User: A glutamate on one helix of my target, the DUF2795 domain-containing protein from Saccharopolyspora, faces a cluster of positive side chains on an antibody Fv. How do the two fit together?

Target: MSGPPRGELLRLLSGVDYPATKQQIHEKLVAQGAPPACLAALEDLPEGTYVEPDTALQAIPYQSG

Starting Fv: VH: EVQLVQSGAEVKKPGSSVKVSCKASGGSFSSDAYSWVRQAPGQGLEWMGGIRPVLGTTNYAQKFQGRVTITADESTSTAYMELSSLRSEDTAVYYCARKEFLTSQFGKYSWGQGTLVTVSS VL: NFMLTQPHSVSESPGKTVTISCTRSSGNIGGNSVYWYQQRPGSAPTTVIYRNSYRPSGVPDRFSGSIDSSSNSASLTISGLKTEDEADYYCQSSDSSGRVRVFGGGTKLTVL

The predicted pose of the binder on its target:
Amino acid sequence: MSGPPRGELLRLLSGVDYPATKQQIHEKLVAQGAPPACLAALEDLPEGTYVEPDTALQAIPYQSG
Amino acid sequence: EVQLVQSGAEVKKPGSSVKVSCKASGGSFSSDAYSWVRQAPGQGLEWMGGIRPVLGTTNYAQKFQGRVTITADESTSTAYMELSSLRSEDTAVYYCARKEFLTSQFGKYSWGQGTLVTVSS
Amino acid sequence: NFMLTQPHSVSESPGKTVTISCTRSSGNIGGNSVYWYQQRPGSAPTTVIYRNSYRPSGVPDRFSGSIDSSSNSASLTISGLKTEDEADYYCQSSDSSGRVRVFGGGTKLTVL
């Protein structure tokens, strides 16, 4: 298994207040009690400001295995 | 406060293997990522590979694919790097580095003290 | 597959400002986070910049990191140079997959 289910990650990202930077996304996911695997998946999210959860999810480079 | 303590210096013969340990303290061992980086005498830093225990994933630099094995033991909070088929050009200081994910400084690396491995006849 | 190119050496006087460049050979510099490490002689590296521009606690604010998309490079800037800043500096980033890490060749900073 190469990463957390994308549906779970999308659910967590949907709780973020957009627009949001990578730092703000991380802080919100921590506050939401995100599983460590989901927080580890954020490692590869590029720095930047994201306008919606789908865009943030697509920017994470890992793919389903 | 995170800390990394590596095993002591080793002298090895060509063709043998070495396994270097990296004991982590502080934070959450399995939530963080661990990289192995080496530095030959007078040379720069060279990434060898890494492990993300919570994801169960390992990644290796192409140069070391097939010779390096990186593992983690949650019960002892220790990451390991084993390099096989040693050659004299593998003489280097081997560092572990820990990348944190659960703190406000997420993505920051902390470095171990280094382990000198000397490969000579 | 890409390279990060740094100048081999830079020098500057105490109190002045130095900038160390890190140019990415292919792909966009802004697509993957850039890290900067300081290594004093005989010591392990320490992190001075992570994720392009963040400073770890304890690193003086005279250290700063930046990205320039037009030159496809990252920069480490050290203002108010002190003799203790004399060290080797390495940049590091990853490939587009995020799985492979690459270091720059390193820059020796001499403080005259």
């Amino acid at each position: 298994m190469s990463g957390p289910p994308r549906g779970e990650l999308l659910r967590l990202l949907s709780g973020v207040d957009y627009p949001a930077t990578k730092q703000q996304i991380h802080e919100k996911l921590v506050a939401q009690g995100a599983p460590p695997a989901c927080l580890a998946a954020l490692e590869d999210l590029p720095e930047g400001t994201y306008v919606e959860p789908d865009t943030a999810l697509q920017a994470i480079p890992y793919q389903s295995g | 406060e995170v800390q990394l303590v590596q095993s002591g210096a080793e002298v090895k013969k060509p063709g043998s293997s070495v396994k270097v340990s990296c004991k982590a303290s502080g934070g959450s061992f399995s939530s963080d990522a661990y990289s192995w980086v080496r530095q030959a005498p007078g040379q720069g830093l060279e990434w060898m590979g890494g492990i993300r225990p919570v994801l169960g994933t390992t990644n290796y630099a192409q140069k070391f694919q097939g010779r390096v094995t990186i593992t983690a033991d949650e019960s002892t909070s220790t990451a390991y790097m084993e390099l096989s088929s040693l050659r004299s050009e593998d003489t280097a200081v081997y560092y572990c580095a820990r990348k944190e994910f659960l703190t406000s400084q997420f993505g920051k690396y902390s470095w171990g003290q280094g382990t000198l491995v000397t490969v000579s006849s | 597959n890409f390279m990060l190119t740094q100048p081999h050496s830079v020098s500057e006087s105490p109190g002045k400002t130095v900038t160390i460049s890190c140019t990415r050979s292919s792909g966009n510099i802004g697509g993957n986070s850039v890290y900067w490490y300081q290594q004093r002689p005989g010591s392990a590296p320490t992190t001075v910049i992570y994720r392009n521009s963040y400073r770890p606690s304890g690193v003086p604010d005279r250290f700063s990191g930046s990205i320039d998309s037009s030159s496809n490079s990252a920069s480490l800037t050290i203002s108010g140079l002190k003799t203790e800043d004399e060290a080797d500096y390495y940049c590091q980033s990853s490939d587009s997959s995020g799985r492979v890490r690459v270091f720059g060749g390193g820059t020796k900073l001499t403080v005259l």

Model: That is Glu43, which forms salt bridges with Arg52 and Lys99 of the heavy chain (HC) and Arg101 of the light chain (LC). Nearby, HC Val54, HC Leu55, HC Phe101, HC Leu102 and HC Phe106 lie against the target's helices. Numbering is sequential along each chain, and residues without HC or LC are the target's. Every structure and outcome here comes from computer prediction, with nothing measured in a lab. Each step is compared with the parent sequence, the best design so far.

User: Does HC valine 54 to phenylalanine, with HC phenylalanine 106 to isoleucine, give the target a stronger partner?

Model: No, a far weaker one is predicted. In the parent sequence, HC Val54 in CDR-H2 rests on Pro36 and Ala37, and HC Phe106 in CDR-H3 on Lys22, Gln23 and His26. The variant cannot be placed reliably, and neither mutation can be blamed separately.

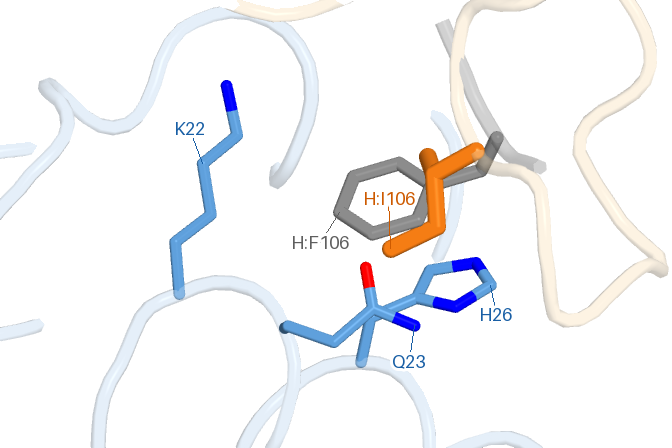
HC phenylalanine 106 to isoleucine, old side chain gray and new orange, with the target's Lys22, Gln23 and His26 in blue. The close-ups each come from a single predicted structure, whose polar contacts are dashed; the text goes by what most predictions agree on, which may be fewer bonds.

User: Is binding diminished by HC leucine 55 to threonine?

Model: No, predicted binding is about the same, so the parent sequence stays. This CDR-H2 position loses its hold on Ala37 and Ala40, and other contacts go too, including the salt bridge from HC Arg52 to Asp44. New packing, of HC Arg52 on Ala40 and HC Phe101 on Leu39, may compensate.

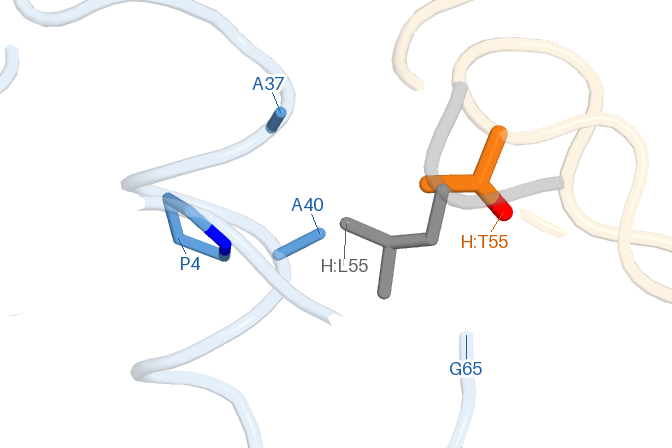
HC leucine 55 to threonine, near Ala37 and Ala40.

User: Would HC phenylalanine 106 to leucine be expected to raise or lower binding?

Model: Lower it sharply, the prediction says, and no dependable pose emerges. Leucine is hydrophobic too, so the contact with Lys22, Gln23 and His26 probably depends on the ring's broad, flat shape.

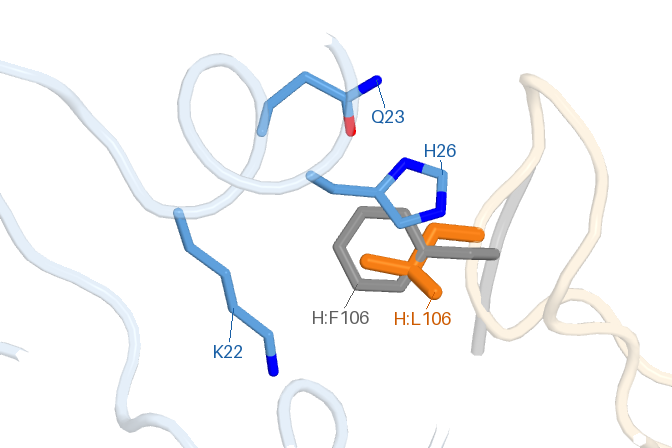
HC phenylalanine 106 to leucine, beside Lys22, Gln23 and His26.

User: How does HC phenylalanine 101 to leucine, with HC phenylalanine 106 to leucine, stack up against the parent sequence?

Model: Far behind in predicted binding. HC Phe101 in CDR-H3 ordinarily touches Ala40 and Glu43 and makes a backbone hydrogen bond to His26, but this variant's contacts are uncertain. The mutation at HC 106 is very damaging alone, so the pair reveals little about HC 101.

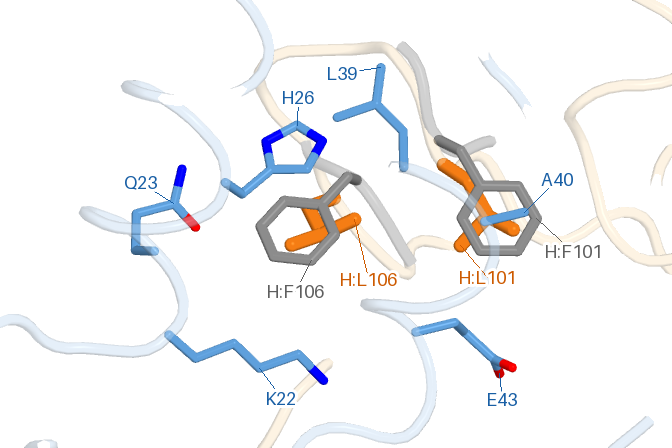
HC phenylalanines 101 and 106 to leucine, with Lys22, His26, Ala40 and Glu43.

User: Does HC leucine 55 to isoleucine, with LC tyrosine 54 to phenylalanine, make a stronger partner?

Model: No, an equivalent one as modelled, and neither mutation is kept. Isoleucine still reaches Ala40 but misses Ala37. LC 54, in CDR-L2, only grazes Gln23 and Glu47 with or without its hydroxyl.

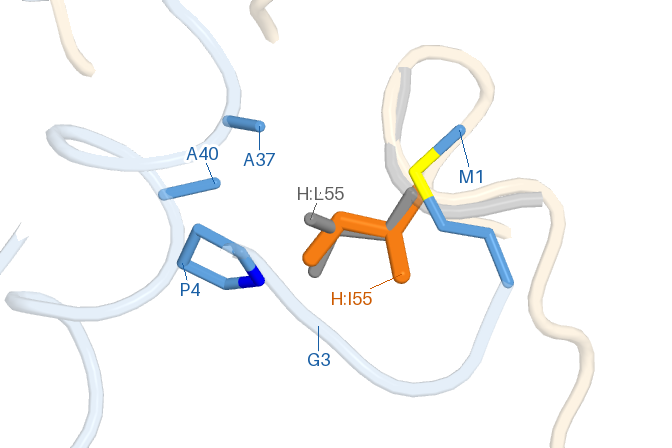
HC leucine 55 to isoleucine, near Pro4, Ala37 and Ala40.

User: Does HC phenylalanine 106 to glycine diminish binding?

Model: Yes, predicted binding is diminished. Glycine leaves no side chain to cover Lys22, Gln23 and His26. With no trustworthy pose, it is unclear why this costs less than leucine does.

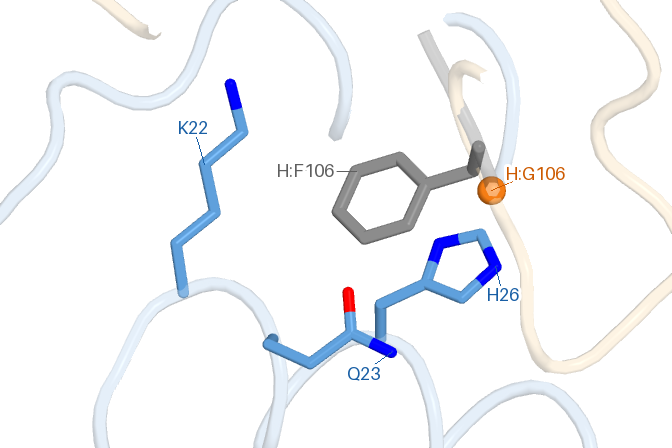
HC phenylalanine 106 to glycine, beside Lys22, Gln23 and His26.

User: Would HC leucine 55 to glycine raise or lower binding?

Model: It is expected to lower it. As with threonine, this position lets go of Ala37 and Ala40, HC Arg52 loses Asp44, and HC Val54 loses Ala37. Here, though, HC Val54 also leaves Pro36 and nothing is gained. Glycine's flexibility may loosen the loop.

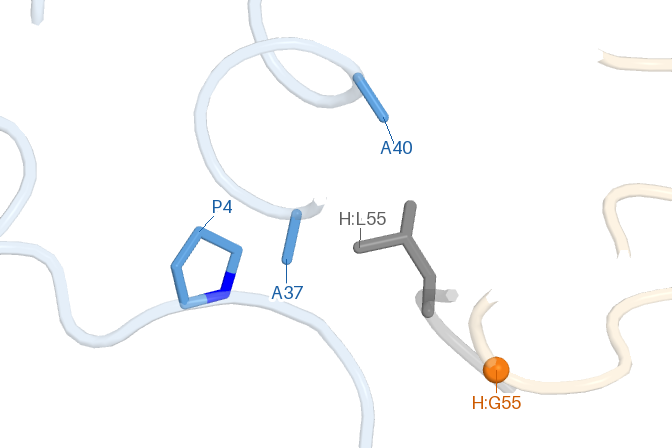
HC leucine 55 to glycine, near Pro4, Ala37 and Ala40.

User: How does HC phenylalanine 101 to leucine stack up alone?

Model: Ahead in predicted binding, so it joins the parent sequence. Leucine keeps the backbone hydrogen bond to His26 and the packing against Ala40 and Glu43. Those unchanged contacts don't explain the gain, though a smaller side chain may fit more comfortably.

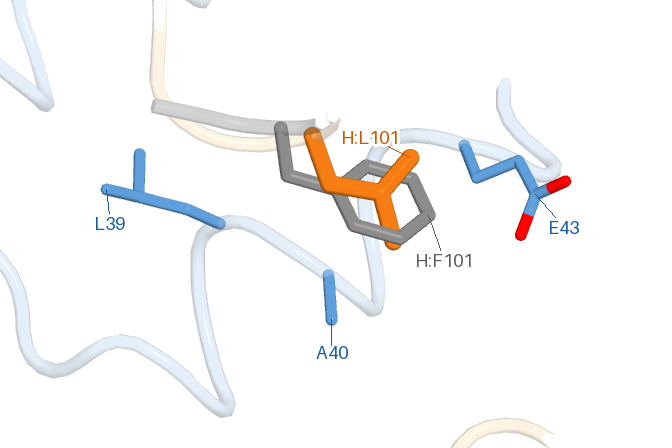
HC phenylalanine 101 to leucine, with Leu39, Ala40 and Glu43.

User: Does HC serine 31 to asparagine give a stronger partner than this new parent sequence?

Model: No, it is computed to be weaker. The serine, in CDR-H1, just brushes Pro36, whereas asparagine presses against it. Setting a polar amide against a nonpolar ring may cost hydrogen bonds to water without replacing them.

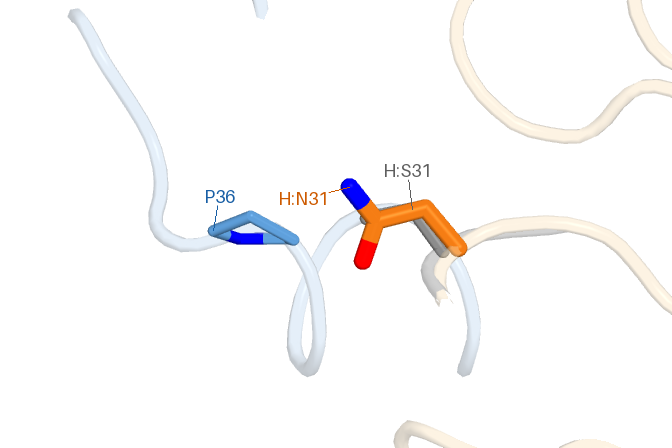
HC serine 31 to asparagine, beside Pro36.

User: Is binding diminished with HC glycine 56 to methionine?

Model: No, it is predicted to be roughly unchanged, and the mutation is dropped. This CDR-H2 glycine hardly reaches Met1, and the longer side chain finds no lasting contact.

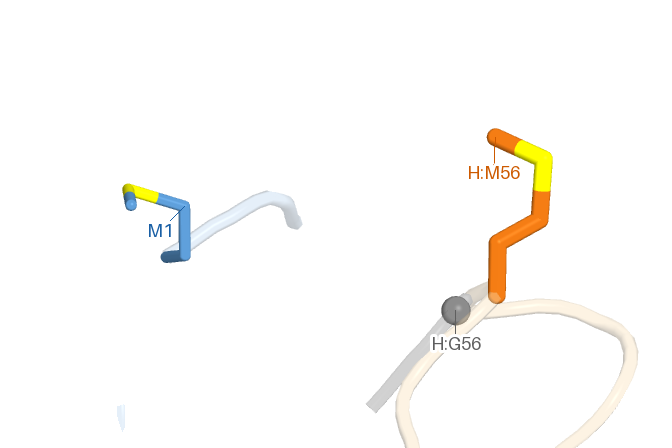
HC glycine 56 to methionine, near the target's Met1.

User: Should HC phenylalanine 106 to tyrosine raise or lower binding?

Model: Lower it greatly, by prediction. In the current parent sequence, the ring sits among Lys22, His26, Leu42 and Glu43, while the variant has no convincing placement. Tyrosine adds only a hydroxyl, which suggests the site lacks room or a hydrogen-bond partner for it.

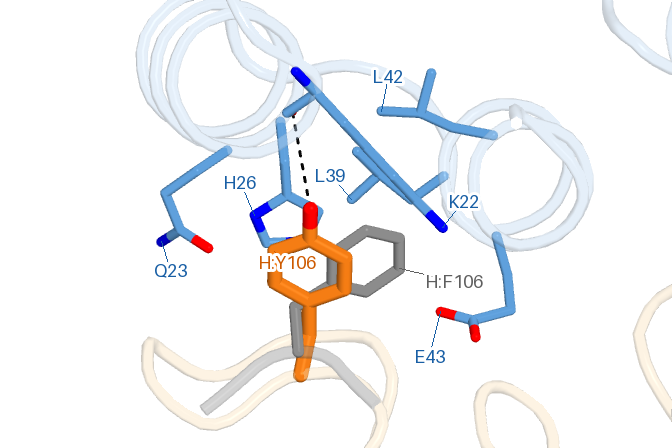
HC phenylalanine 106 to tyrosine, among Lys22, His26, Leu42 and Glu43.

User: How does HC valine 54 to lysine, with HC phenylalanine 106 to leucine, compare?

Model: Far behind in modelled binding, with no reliable pose. Lysine puts a charge where valine meets the nonpolar Pro36 and Ala37, but losing the ring at HC 106 could account for the drop by itself.

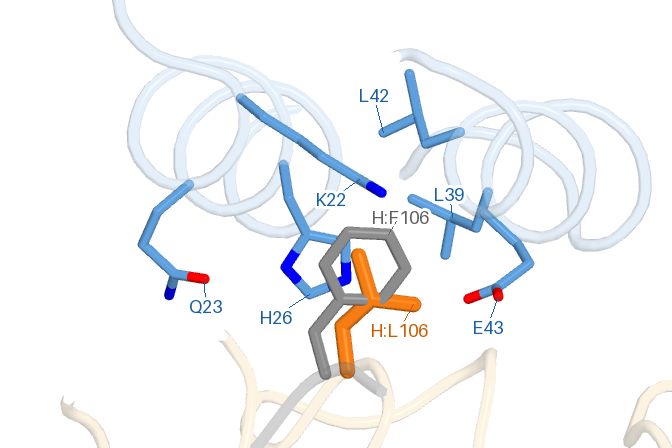
HC phenylalanine 106 to leucine, among Lys22, His26, Leu42 and Glu43.

User: Does LC glycine 98 to proline give the target a stronger partner?

Model: Yes, a far stronger one is predicted, and it becomes the parent sequence. The glycine, in CDR-L3, skims Asp44, and proline makes no steady contact itself. However, LC Ser96 now rests against Pro61, and LC Arg99 gains salt bridges with Glu43 and Asp44. Proline restricts the backbone, so it plausibly holds the loop with that arginine facing the acids.

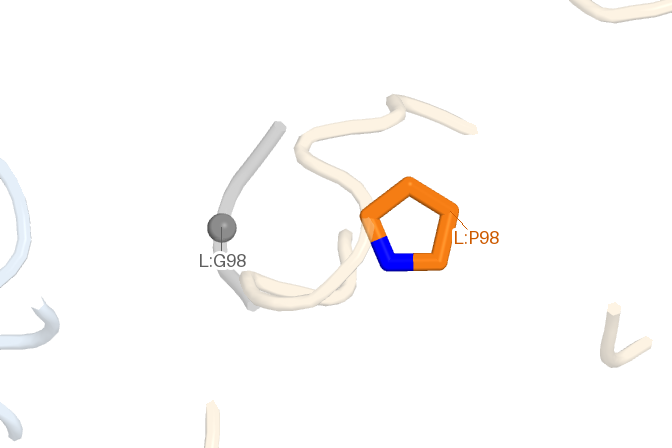
LC glycine 98 to proline, with the old binder laid onto the new pose.

User: Is binding diminished by HC glutamine 105 to leucine?

Model: Yes, computed binding falls, so glutamine stays. Neither side chain at this CDR-H3 position consistently touches the target, so the contacts offer no explanation.

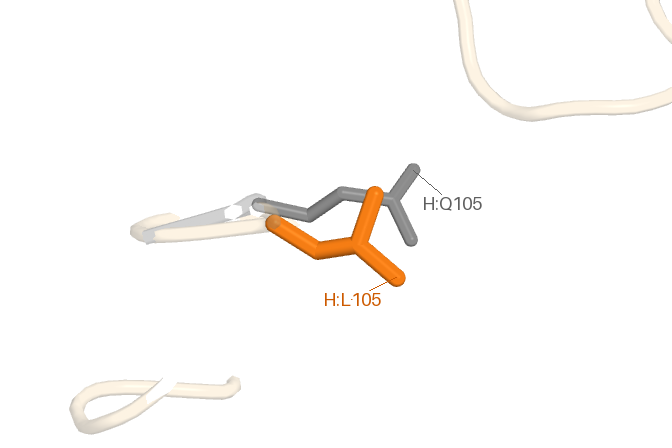
A close-up of HC glutamine 105 to leucine.

User: Would HC leucine 102 to serine, with HC tyrosine 109 to aspartate, raise or lower binding?

Model: Raise it, according to the prediction, and both CDR-H3 mutations are kept. HC Leu102 leans on Pro36 and Leu39, whereas serine only brushes those residues, His26 and Val30. HC 109 has no stable target contact before or after. The contacts don't account for the gain, and neither mutation can take the credit alone.

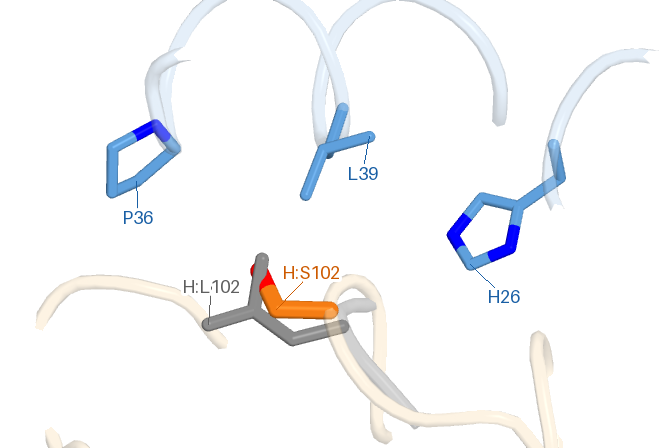
HC leucine 102 to serine, near His26, Pro36 and Leu39.

User: Which design comes out best overall?

Model: The one carrying HC Leu101, HC Ser102, HC Asp109 and LC Pro98. It is predicted to bind far better than the starting Fv, with a confidently modelled interface.

Final Fv: VH: EVQLVQSGAEVKKPGSSVKVSCKASGGSFSSDAYSWVRQAPGQGLEWMGGIRPVLGTTNYAQKFQGRVTITADESTSTAYMELSSLRSEDTAVYYCARKELSTSQFGKDSWGQGTLVTVSS VL: NFMLTQPHSVSESPGKTVTISCTRSSGNIGGNSVYWYQQRPGSAPTTVIYRNSYRPSGVPDRFSGSIDSSSNSASLTISGLKTEDEADYYCQSSDSSPRVRVFGGGTKLTVL

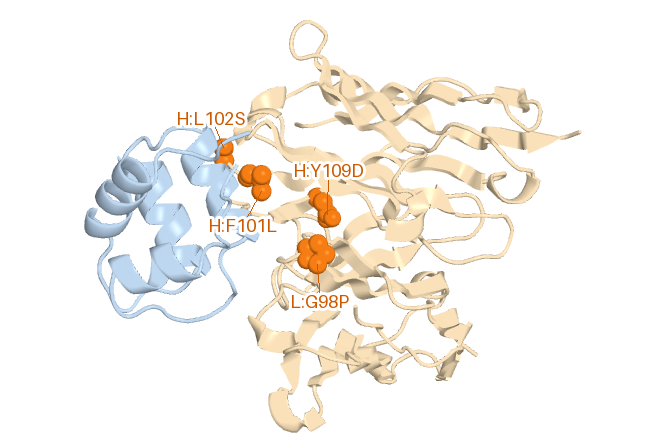
The whole final complex, target pale blue and binder pale orange, with side chains that differ from the start as orange spheres.

User: What does this target want from a binder?

Model: The predictions favor positive side chains facing its acids: HC Arg52 and LC Arg99 at Glu43 and Asp44, HC Lys99 and LC Arg101 at Glu43, and LC Arg51 at Glu47. Proline at LC 98 seems to help by positioning its neighbors.

For packing, they favor phenylalanine at HC 106, where leucine, glycine and tyrosine all fall short, and leucine over phenylalanine at HC 101. HC Val54 and HC Leu55 cover Pro36, Ala37 and Ala40, with threonine or isoleucine apparently tolerated at HC 55. HC Ser102 and HC Asp109 are supported only as a pair.

They argue against replacing HC Phe106, and against glycine at HC 55, asparagine at HC 31 and leucine at HC 105.